A tryptophan on a β-strand marks this site on the phosphohistidine phosphatase SixA from Desulfarculaceae, with leucines and a methionine forming a hydrophobic patch beside it. All structures and outcomes here come from computation, and none has been measured.

Target: MEIYLMQHGPNLPPEQDPQEGLSPEGEVVVSRTAVALARLALHPGLMISSPKARARQSADIVSRALNYDPTQILVSDQVKAMTEPGDTLQFLAAQQEQAPLLVVGHLPNLAKVTAGLLSAAGQAQVDFQRGGVCALQVEDLPRGKGKLLWYLPPAVTALMAN

Starting minibinder, 80 residues: STPERLIAILRELLARGIITALEILKLSEDGKSIEIHIKLNPEDVKYSDRILYIIVVAPDGSKHKLLINLDSENIFLYKN

Predicted structure:
Amino acid sequence: MEIYLMQHGPNLPPEQDPQEGLSPEGEVVVSRTAVALARLALHPGLMISSPKARARQSADIVSRALNYDPTQILVSDQVKAMTEPGDTLQFLAAQQEQAPLLVVGHLPNLAKVTAGLLSAAGQAQVDFQRGGVCALQVEDLPRGKGKLLWYLPPAVTALMAN
Amino acid sequence: STPERLIAILRELLARGIITALEILKLSEDGKSIEIHIKLNPEDVKYSDRILYIIVVAPDGSKHKLLINLDSENIFLYKN
């Protein structure tokens, strides 16, 4: 199945917003990534977001660009920053019939999930940036064997949005 | 969404001047890594499970790196 892993966009510090929602810059970054994903013709069967404001706001922006109903975004604690990567993989395995999956999550969880899926093949390491997206082909969840398809940082998705 | 569609978009951006160059620096792969510099005259290049770094150059001269897996005989990279 295809899985897309996105780190939420740049967010406000807690001193400016107790909910740490997207900054105005973060909204622009995510909007540009969303246009790039639409140009790539992503059609997720299921979008998943952590319950954090920055992740839900990022997923909402992406859902609108992809013509995905934002009320159907599955909000789950299993894609939060400190969730054990094994628990995230089991959760994603339970959703596999709704693939392709698009997840809006956080570091370090996304990096650990990606490293676990790619470690057996000696594939490149993915250094996530806020608003960046990694595409994987994945088999045999929850044990998981993945192949990297691409990684797009926000600086590249911004160019693709023109 | 496949790597082929991403390559097609990058070529479009180059043709429109949104990016000014595509550079291929090297493949990262276990013991079989191949550093490839795509010539201006295109050649057919076939990869299987190869990770590639593509550098896109913006009009201001800034360089941005992306990762792509060129899996399959159906993906060809060309450099002018």
């Amino acid at each position: 199945m295809e899985i897309y892993l996105m780190q939420h966009g740049p967010n406000l510090p807690p001193e400016q917003d107790p909910q740490e929602g997207l900054s105005p810059e973060g909204e622009v970054v995510v909007s540009r990534t969303a246009v790039a994903l639409a140009r790539l013709a992503l059609h997720p069967g299921l979008m998943i977001s952590s319950p954090k404001a920055r992740a839900r706001q990022s997923a909402d922006i992406v859902s609108r660009a992809l013509n995905y109903d934002p009320t159907q975004i599955l909000v789950s604690d299993q894609v939060k920053a400190m969730t054990e990567p094994g628990d995230t993989l089991q959760f994603l395995a339970a959703q596999q019939e709704q693939a392709p999956l698009l997840v809006v999550g956080h570091l370090p969880n996304l990096a650990k999930v990606t490293a676990g899926l790619l470690s057996a093949a000696g594939q490149a390491q993915v250094d996530f940036q806020r608003g960046g997206v990694c595409a994987l082909q994945v088999e045999d969840l929850p044990r998981g064997k993945g192949k990297l398809l691409w990684y797009l940082p926000p600086a590249v998705t911004a160019l693709m949005a023109n | 969404s496949t790597p082929e569609r991403l390559i097609a978009i990058l070529r479009e951006l180059l043709a429109r001047g949104i990016i000014t160059a595509l550079e291929i620096l090297k493949l990262s792969e276990d013991g079989k890594s191949i550093e490839i510099h795509i010539k201006l005259n295109p050649e057919d290049v076939k990869y299987s499970d190869r990770i590639l770094y593509i550098i896109v150059v913006a009009p201001d001269g800034s360089k941005h790196k992306l990762l792509i897996n060129l899996d399959s005989e159906n993906i060809f990279l060309y450099k002018n």

The binder lays its first helix over the patch and pairs its fourth strand with the strand bearing target Trp150. Each variant is built on and compared with the current lead, initially the starting design.

## Variant 1

L13W + L67V is a far poorer predicted binder, with no reliable pose. In the lead, binder Leu13 rests on target Met160, while binder Leu67 touches target Leu148 and shares a backbone hydrogen bond with Tyr151. Tryptophan may crowd the helix face, or valine may reach too little of the strand.

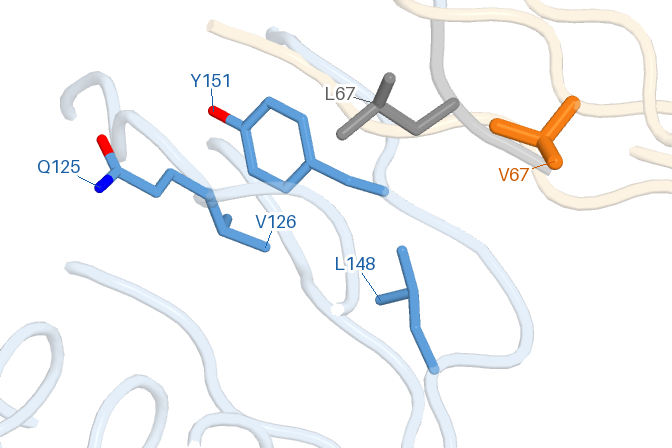
L67V overlaid on the earlier pose near target Leu148 and Tyr151, with the old side chain gray, the new one orange and target residues blue. These views use one predicted model apiece and draw its polar contacts as dashes; a bond that most other predictions lack is treated as absent in the text.

## Variant 2

T20P + I51F + Y53F + N69D is predicted to destabilize the complex severely, leaving its geometry uncertain. The lead's Ile51 contacts target Ala124 and Leu148, and its Asn69 hydrogen-bonds to that leucine's backbone. Aspartate lacks asparagine's side-chain donor, and proline could disturb the binder's first strand, but the causes cannot be separated.

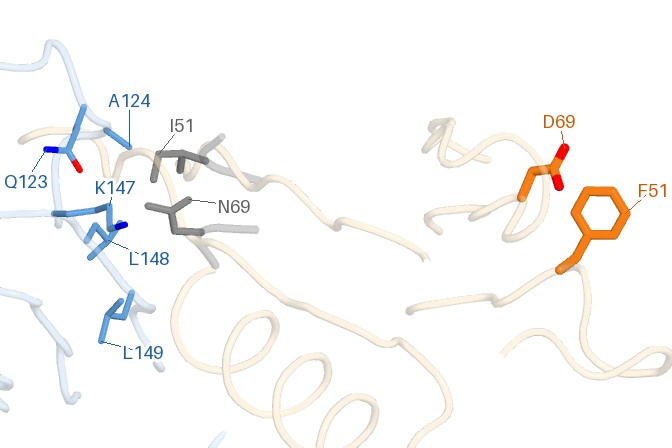
I51F and N69D on the earlier pose, near target Ala124, Leu148 and Leu149.

## Variant 3

With L6A + H64Y, the modelled interaction gets much weaker and no clear pose emerges. Binder Leu6 normally nestles among target Leu40, Trp150, Leu152 and Met160, where alanine would probably leave a cavity. Tyrosine also adds bulk where binder His64 meets target Ala155.

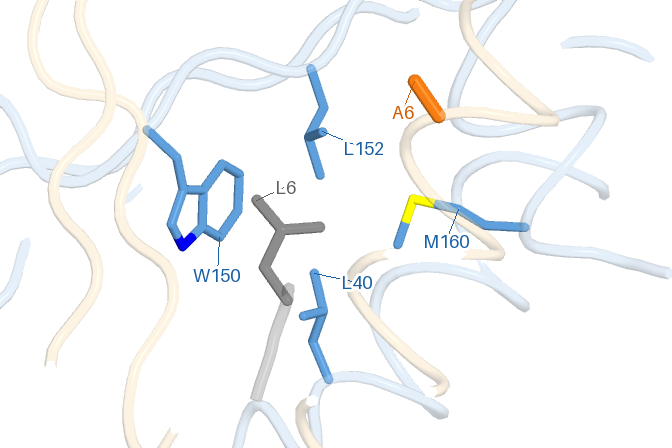
L6A on the earlier pose, among target Leu40, Trp150, Leu152 and Met160.

## Variant 4

L6I + R16K + L66Q + L67F binds far more poorly in the prediction and cannot be placed reliably. Isoleucine keeps binder Leu6's volume but branches closer to the backbone. Glutamine brings a polar group to where binder Leu66 covers target Leu152 and Val156. Either could spoil the fit, as could the other edits.

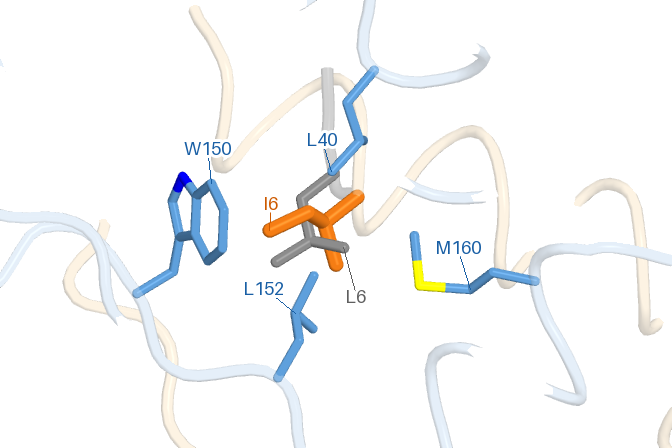
L6I beside target Leu40, Trp150, Leu152 and Met160.

## Variant 5

The modelled interaction weakens sharply with I18L + L67E, and the pose is undetermined. Binder Ile18, which touches target Leu159 and Asn162, stays hydrophobic. Glutamate is the likelier problem, since a charge would be costly to bury against target Leu148 and Tyr151.

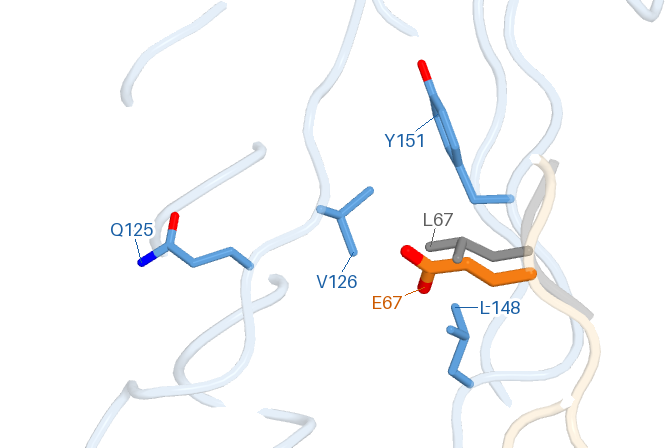
L67E near target Leu148 and Tyr151.

## Variant 6

I9V + N69F is a poorer predicted binder. The shorter binder Val9 keeps target Met160 but no longer reaches Arg39 or Leu40. Binder Phe69 retains the backbone pairing with target Leu149 and leans on Leu148, but loses asparagine's hydrogen bond to it. Binder Ile51 also loses its contacts.

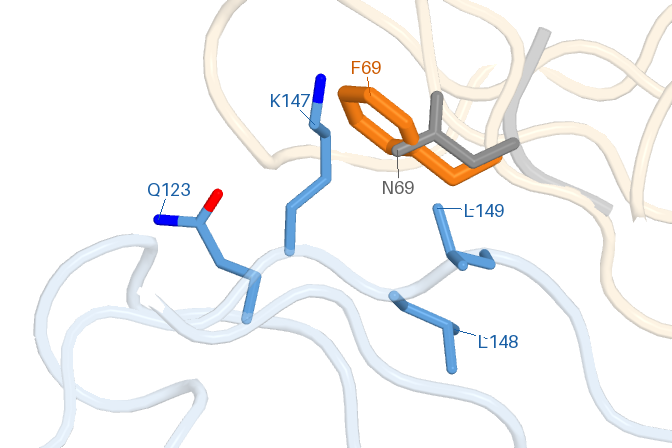
N69F beside target Leu148 and Leu149.

## Variant 7

P3S + L70G + I75V + K79R is predicted to stabilize the complex and becomes the current lead. Binder Ser3 only grazes target Leu149, which proline rested against, and the other edited residues have no lasting contact. However, binder Thr2 now packs against and hydrogen-bonds to target Tyr4, and binder Leu13 reaches target Leu159. The helix may be settling differently.

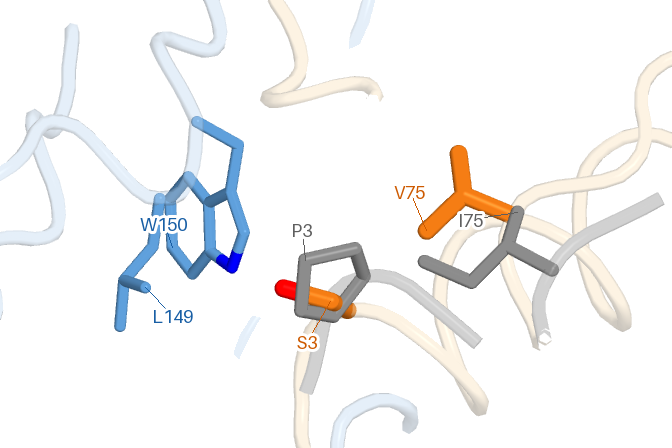
P3S and I75V, with target Leu149 and Trp150.

## Variant 8

The modelled interaction gets stronger with I68M + Y78F, and both edits are carried forward. Binder Ile68 lay against target Trp150, whereas methionine merely brushes it and Leu149. Binder Phe78, like the tyrosine, makes no steady contact. Binder Asn69 gains packing with target Lys147, but the contacts explain little of the improvement.

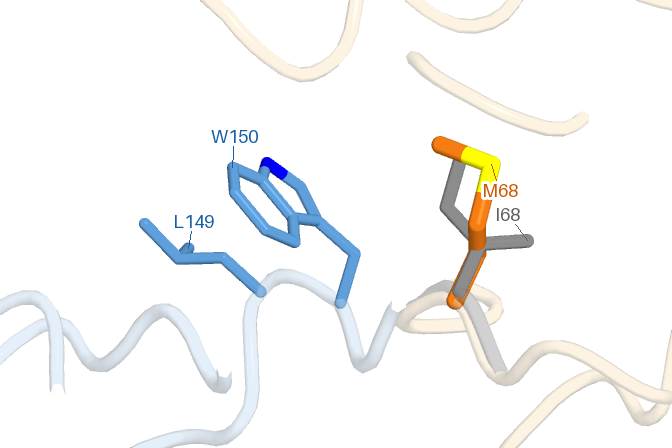
I68M near target Leu149 and Trp150.

## Variant 9

I19V + Y53F leaves predicted binding essentially unchanged, so the lead stays. Binder residue 19 skims target Leu159 in either form, while binder residues 51 and 53 both let go of target Ala124. Those contacts appear dispensable.

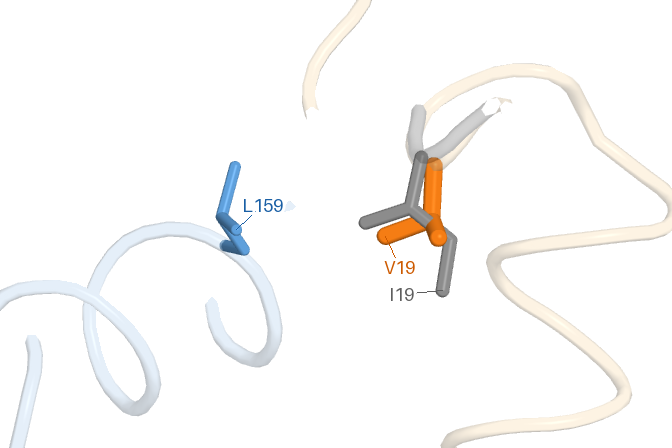
I19V near target Leu159.

## Variant 10

H64L + N69L is predicted to destabilize the complex greatly. The binder shifts, and neither leucine holds a contact. Binder His64's packing with target Ala155 is gone, as are binder Asn69's hydrogen bonds to target Leu148 and Leu149. Added hydrophobicity seems a poor substitute for those bonds.

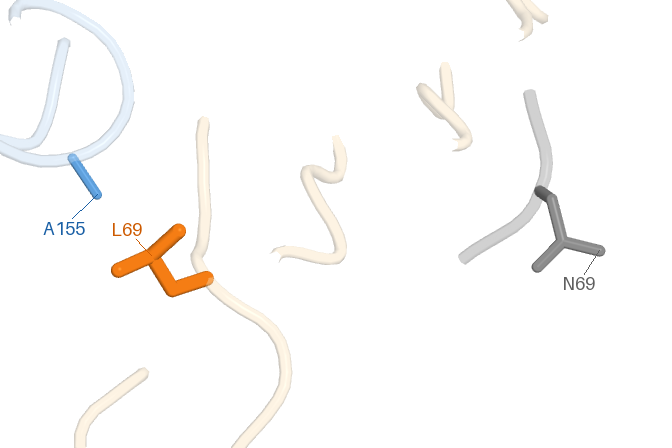
N69L, with the old binder laid onto the new pose and target Ala155 drawn.

## Variant 11

L6G + E12Q gives a far poorer predicted binder that finds no dependable pose. Glycine removes the binder side chain lodged beside target Trp150 and tends to loosen helices. Glutamine removes the charge behind binder Glu12's salt bridge with target Arg39.

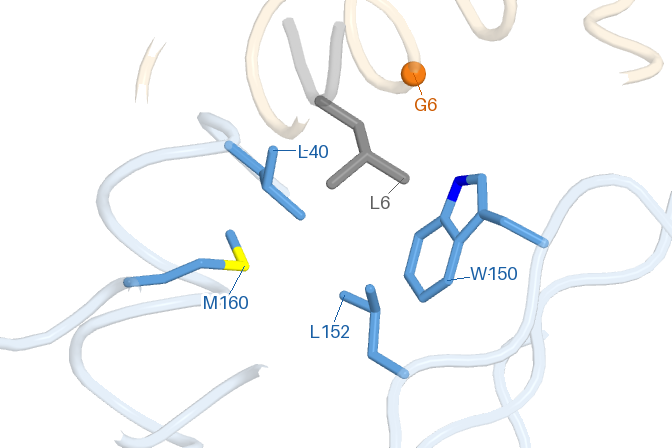
L6G among target Leu40, Trp150, Leu152 and Met160.

## Variant 12

With I9V + T20R + H64L + K65V, the modelled interaction gets weaker and the pose moves. Binder Leu64 now spreads over target Ala155, Val156 and Leu159, yet binder Val9 again loses target Arg39 and Leu40. The repeated loss suggests that isoleucine's extra carbon matters.

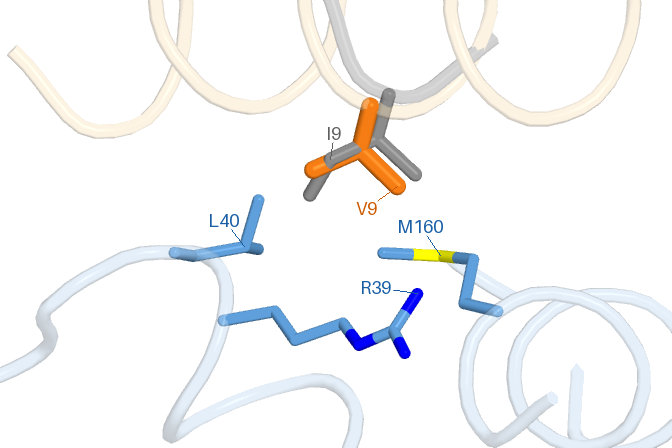
I9V near target Arg39, Leu40 and Met160.

## Variant 13

Predicted binding falls steeply with R5H + K65E, and no trustworthy pose remains. Binder Arg5 stretches across target Leu40 and Ala41, which histidine may be too short to do. Binder Lys65 only skirts target Pro153 and Val156, though reversing its charge could also matter.

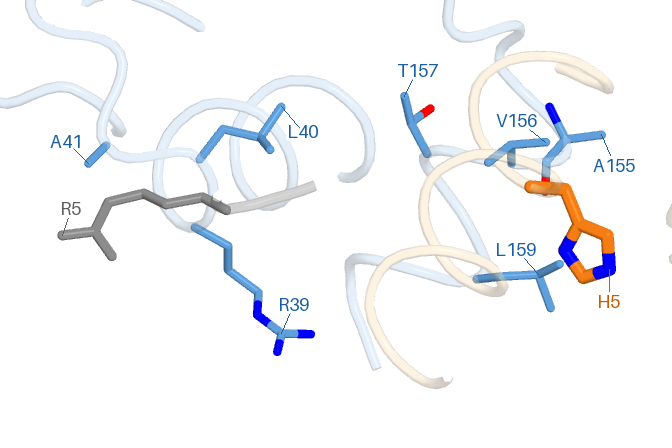
R5H on the earlier pose, near target Leu40 and Ala41.

## Variant 14

L6R + I51L is predicted to destabilize the complex heavily, with no settled pose. Arginine would push a charge into the target's hydrophobic patch, while the edit at binder position 51 only alters branching near target Ala124 and Leu148. Smaller, reshaped and charged replacements for binder Leu6 have all fared badly, though always alongside other edits.

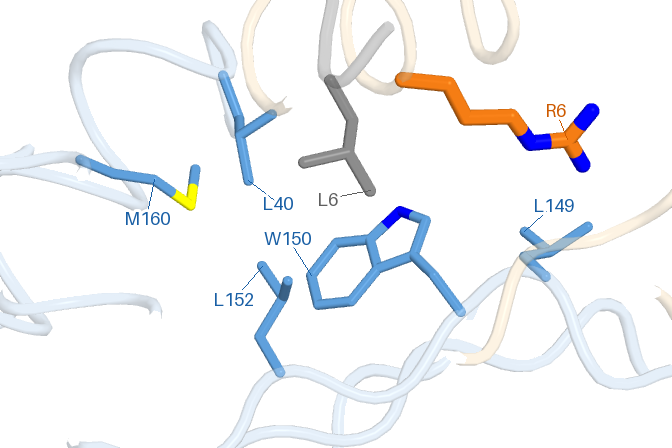
L6R on the earlier pose, among target Leu40, Trp150, Leu152 and Met160.

## Variant 15

R5W + M68I is a much poorer predicted binder, again without a credible pose. Binder Ile68 was compatible with docking in earlier leads, so suspicion falls mainly on tryptophan. Like histidine, its rigid ring may fail to follow arginine's flexible path over target Leu40 and Ala41.

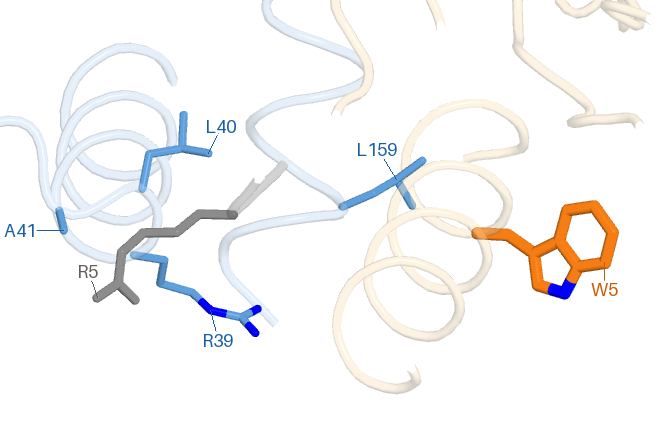
R5W on the earlier pose, near target Leu40 and Ala41.

## Variant 16

S3A + L66F weakens the modelled interaction. Binder Ala3 only grazes target Trp150, and binder Phe66 keeps leucine's partners, target Leu152 and Val156. Elsewhere, binder Leu13 and Ile18 lose target Leu159, and binder Thr2 stops packing against target Tyr4. The larger ring may prop the surfaces apart.

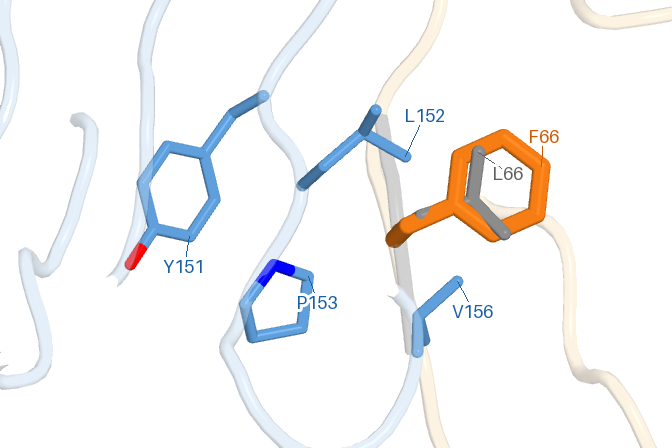
L66F beside target Leu152 and Val156.

## Variant 17

L13I + I51K is predicted to destabilize the complex markedly. Binder Ile13 preserves the contacts with target Leu159 and Met160, whereas binder Lys51 keeps target Ala124 but loses Leu148. A charge near that leucine may be unwelcome, and isoleucine suits a helix less well than leucine.

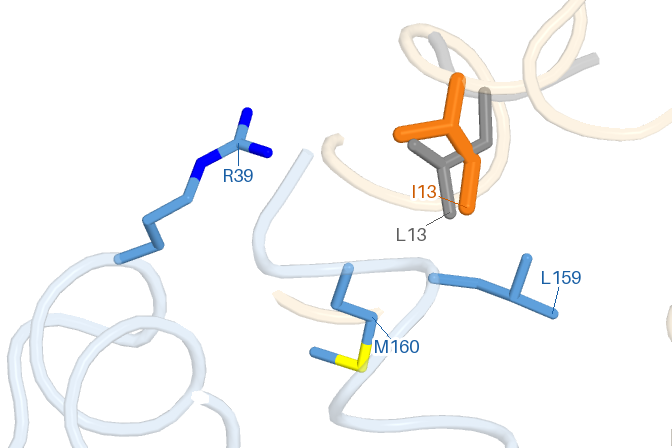
L13I near target Leu159 and Met160.

## Variant 18

The modelled interaction gets far stronger with L40K + R50D, which becomes the current lead. Neither binder position has a steady target contact before or after, so the effect is presumably indirect. Binder Asn69 and Gly70 gain backbone hydrogen bonds with target Leu148, extending the strand pairing. Binder Val75 takes over target Ala124 from Ile51, while binder Thr2 and Ile18 give up packing with target Tyr4 and Leu159, respectively.

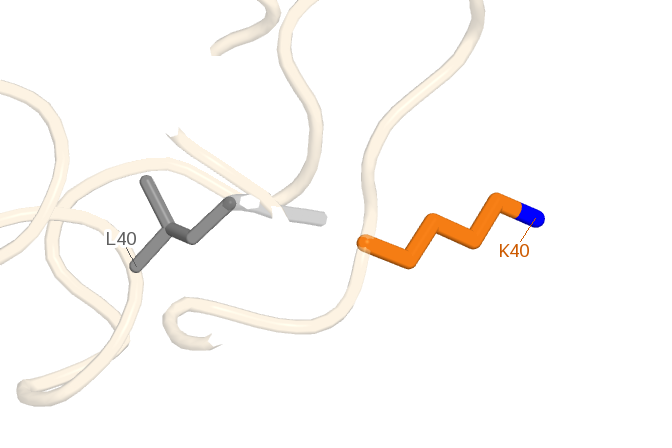
L40K, with the old binder laid onto the new pose and no target residue near enough to draw.

## What the target wants

The best design carries P3S + L40K + R50D + I68M + L70G + I75V + Y78F + K79R. It is a far better predicted binder than the start, with a confidently modelled interface.

Final sequence: STSERLIAILRELLARGIITALEILKLSEDGKSIEIHIKKNPEDVKYSDDILYIIVVAPDGSKHKLLMNGDSENVFLFRN

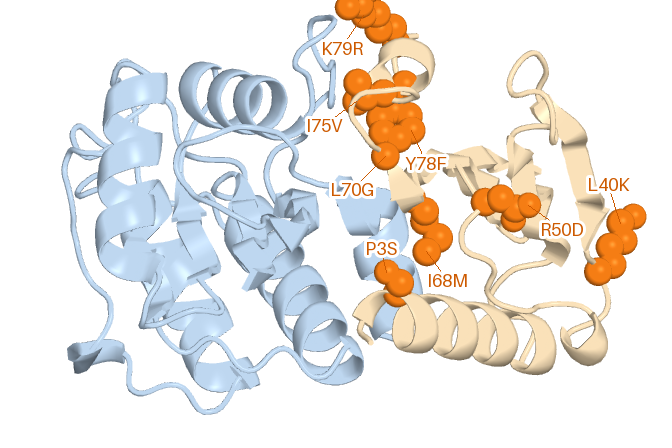
The final complex, with the target pale blue, the binder pale orange and side chains that differ from the start as orange spheres.

The predictions favor an aliphatic helix face, with binder Leu6, Ile9 and Leu13 covering the patch around target Trp150, Leu152 and Met160. Long, charged residues border it: binder Arg5 lies over target Leu40 and Ala41, and binder Glu12 pairs with target Arg39.

They also favor an extended strand pairing, with the backbones of binder Leu67, Asn69 and Gly70 bonded to target Tyr151, Leu149 and Leu148. Leucines suit binder positions 66 and 67, asparagine 69 and histidine 64. Further along, binder Val75 and Phe78 add hydrophobic cover for target Leu118, Ala124 and Leu148.

Because edits always came in groups, the cautions for individual binder positions are inferences. The predictions argue against replacing Leu6 or Leu67, shortening Ile9, putting rings at positions 5 or 66, and bringing charges against the hydrophobic contacts. They favor keeping this core and exploring the positions around it, where every gain arose.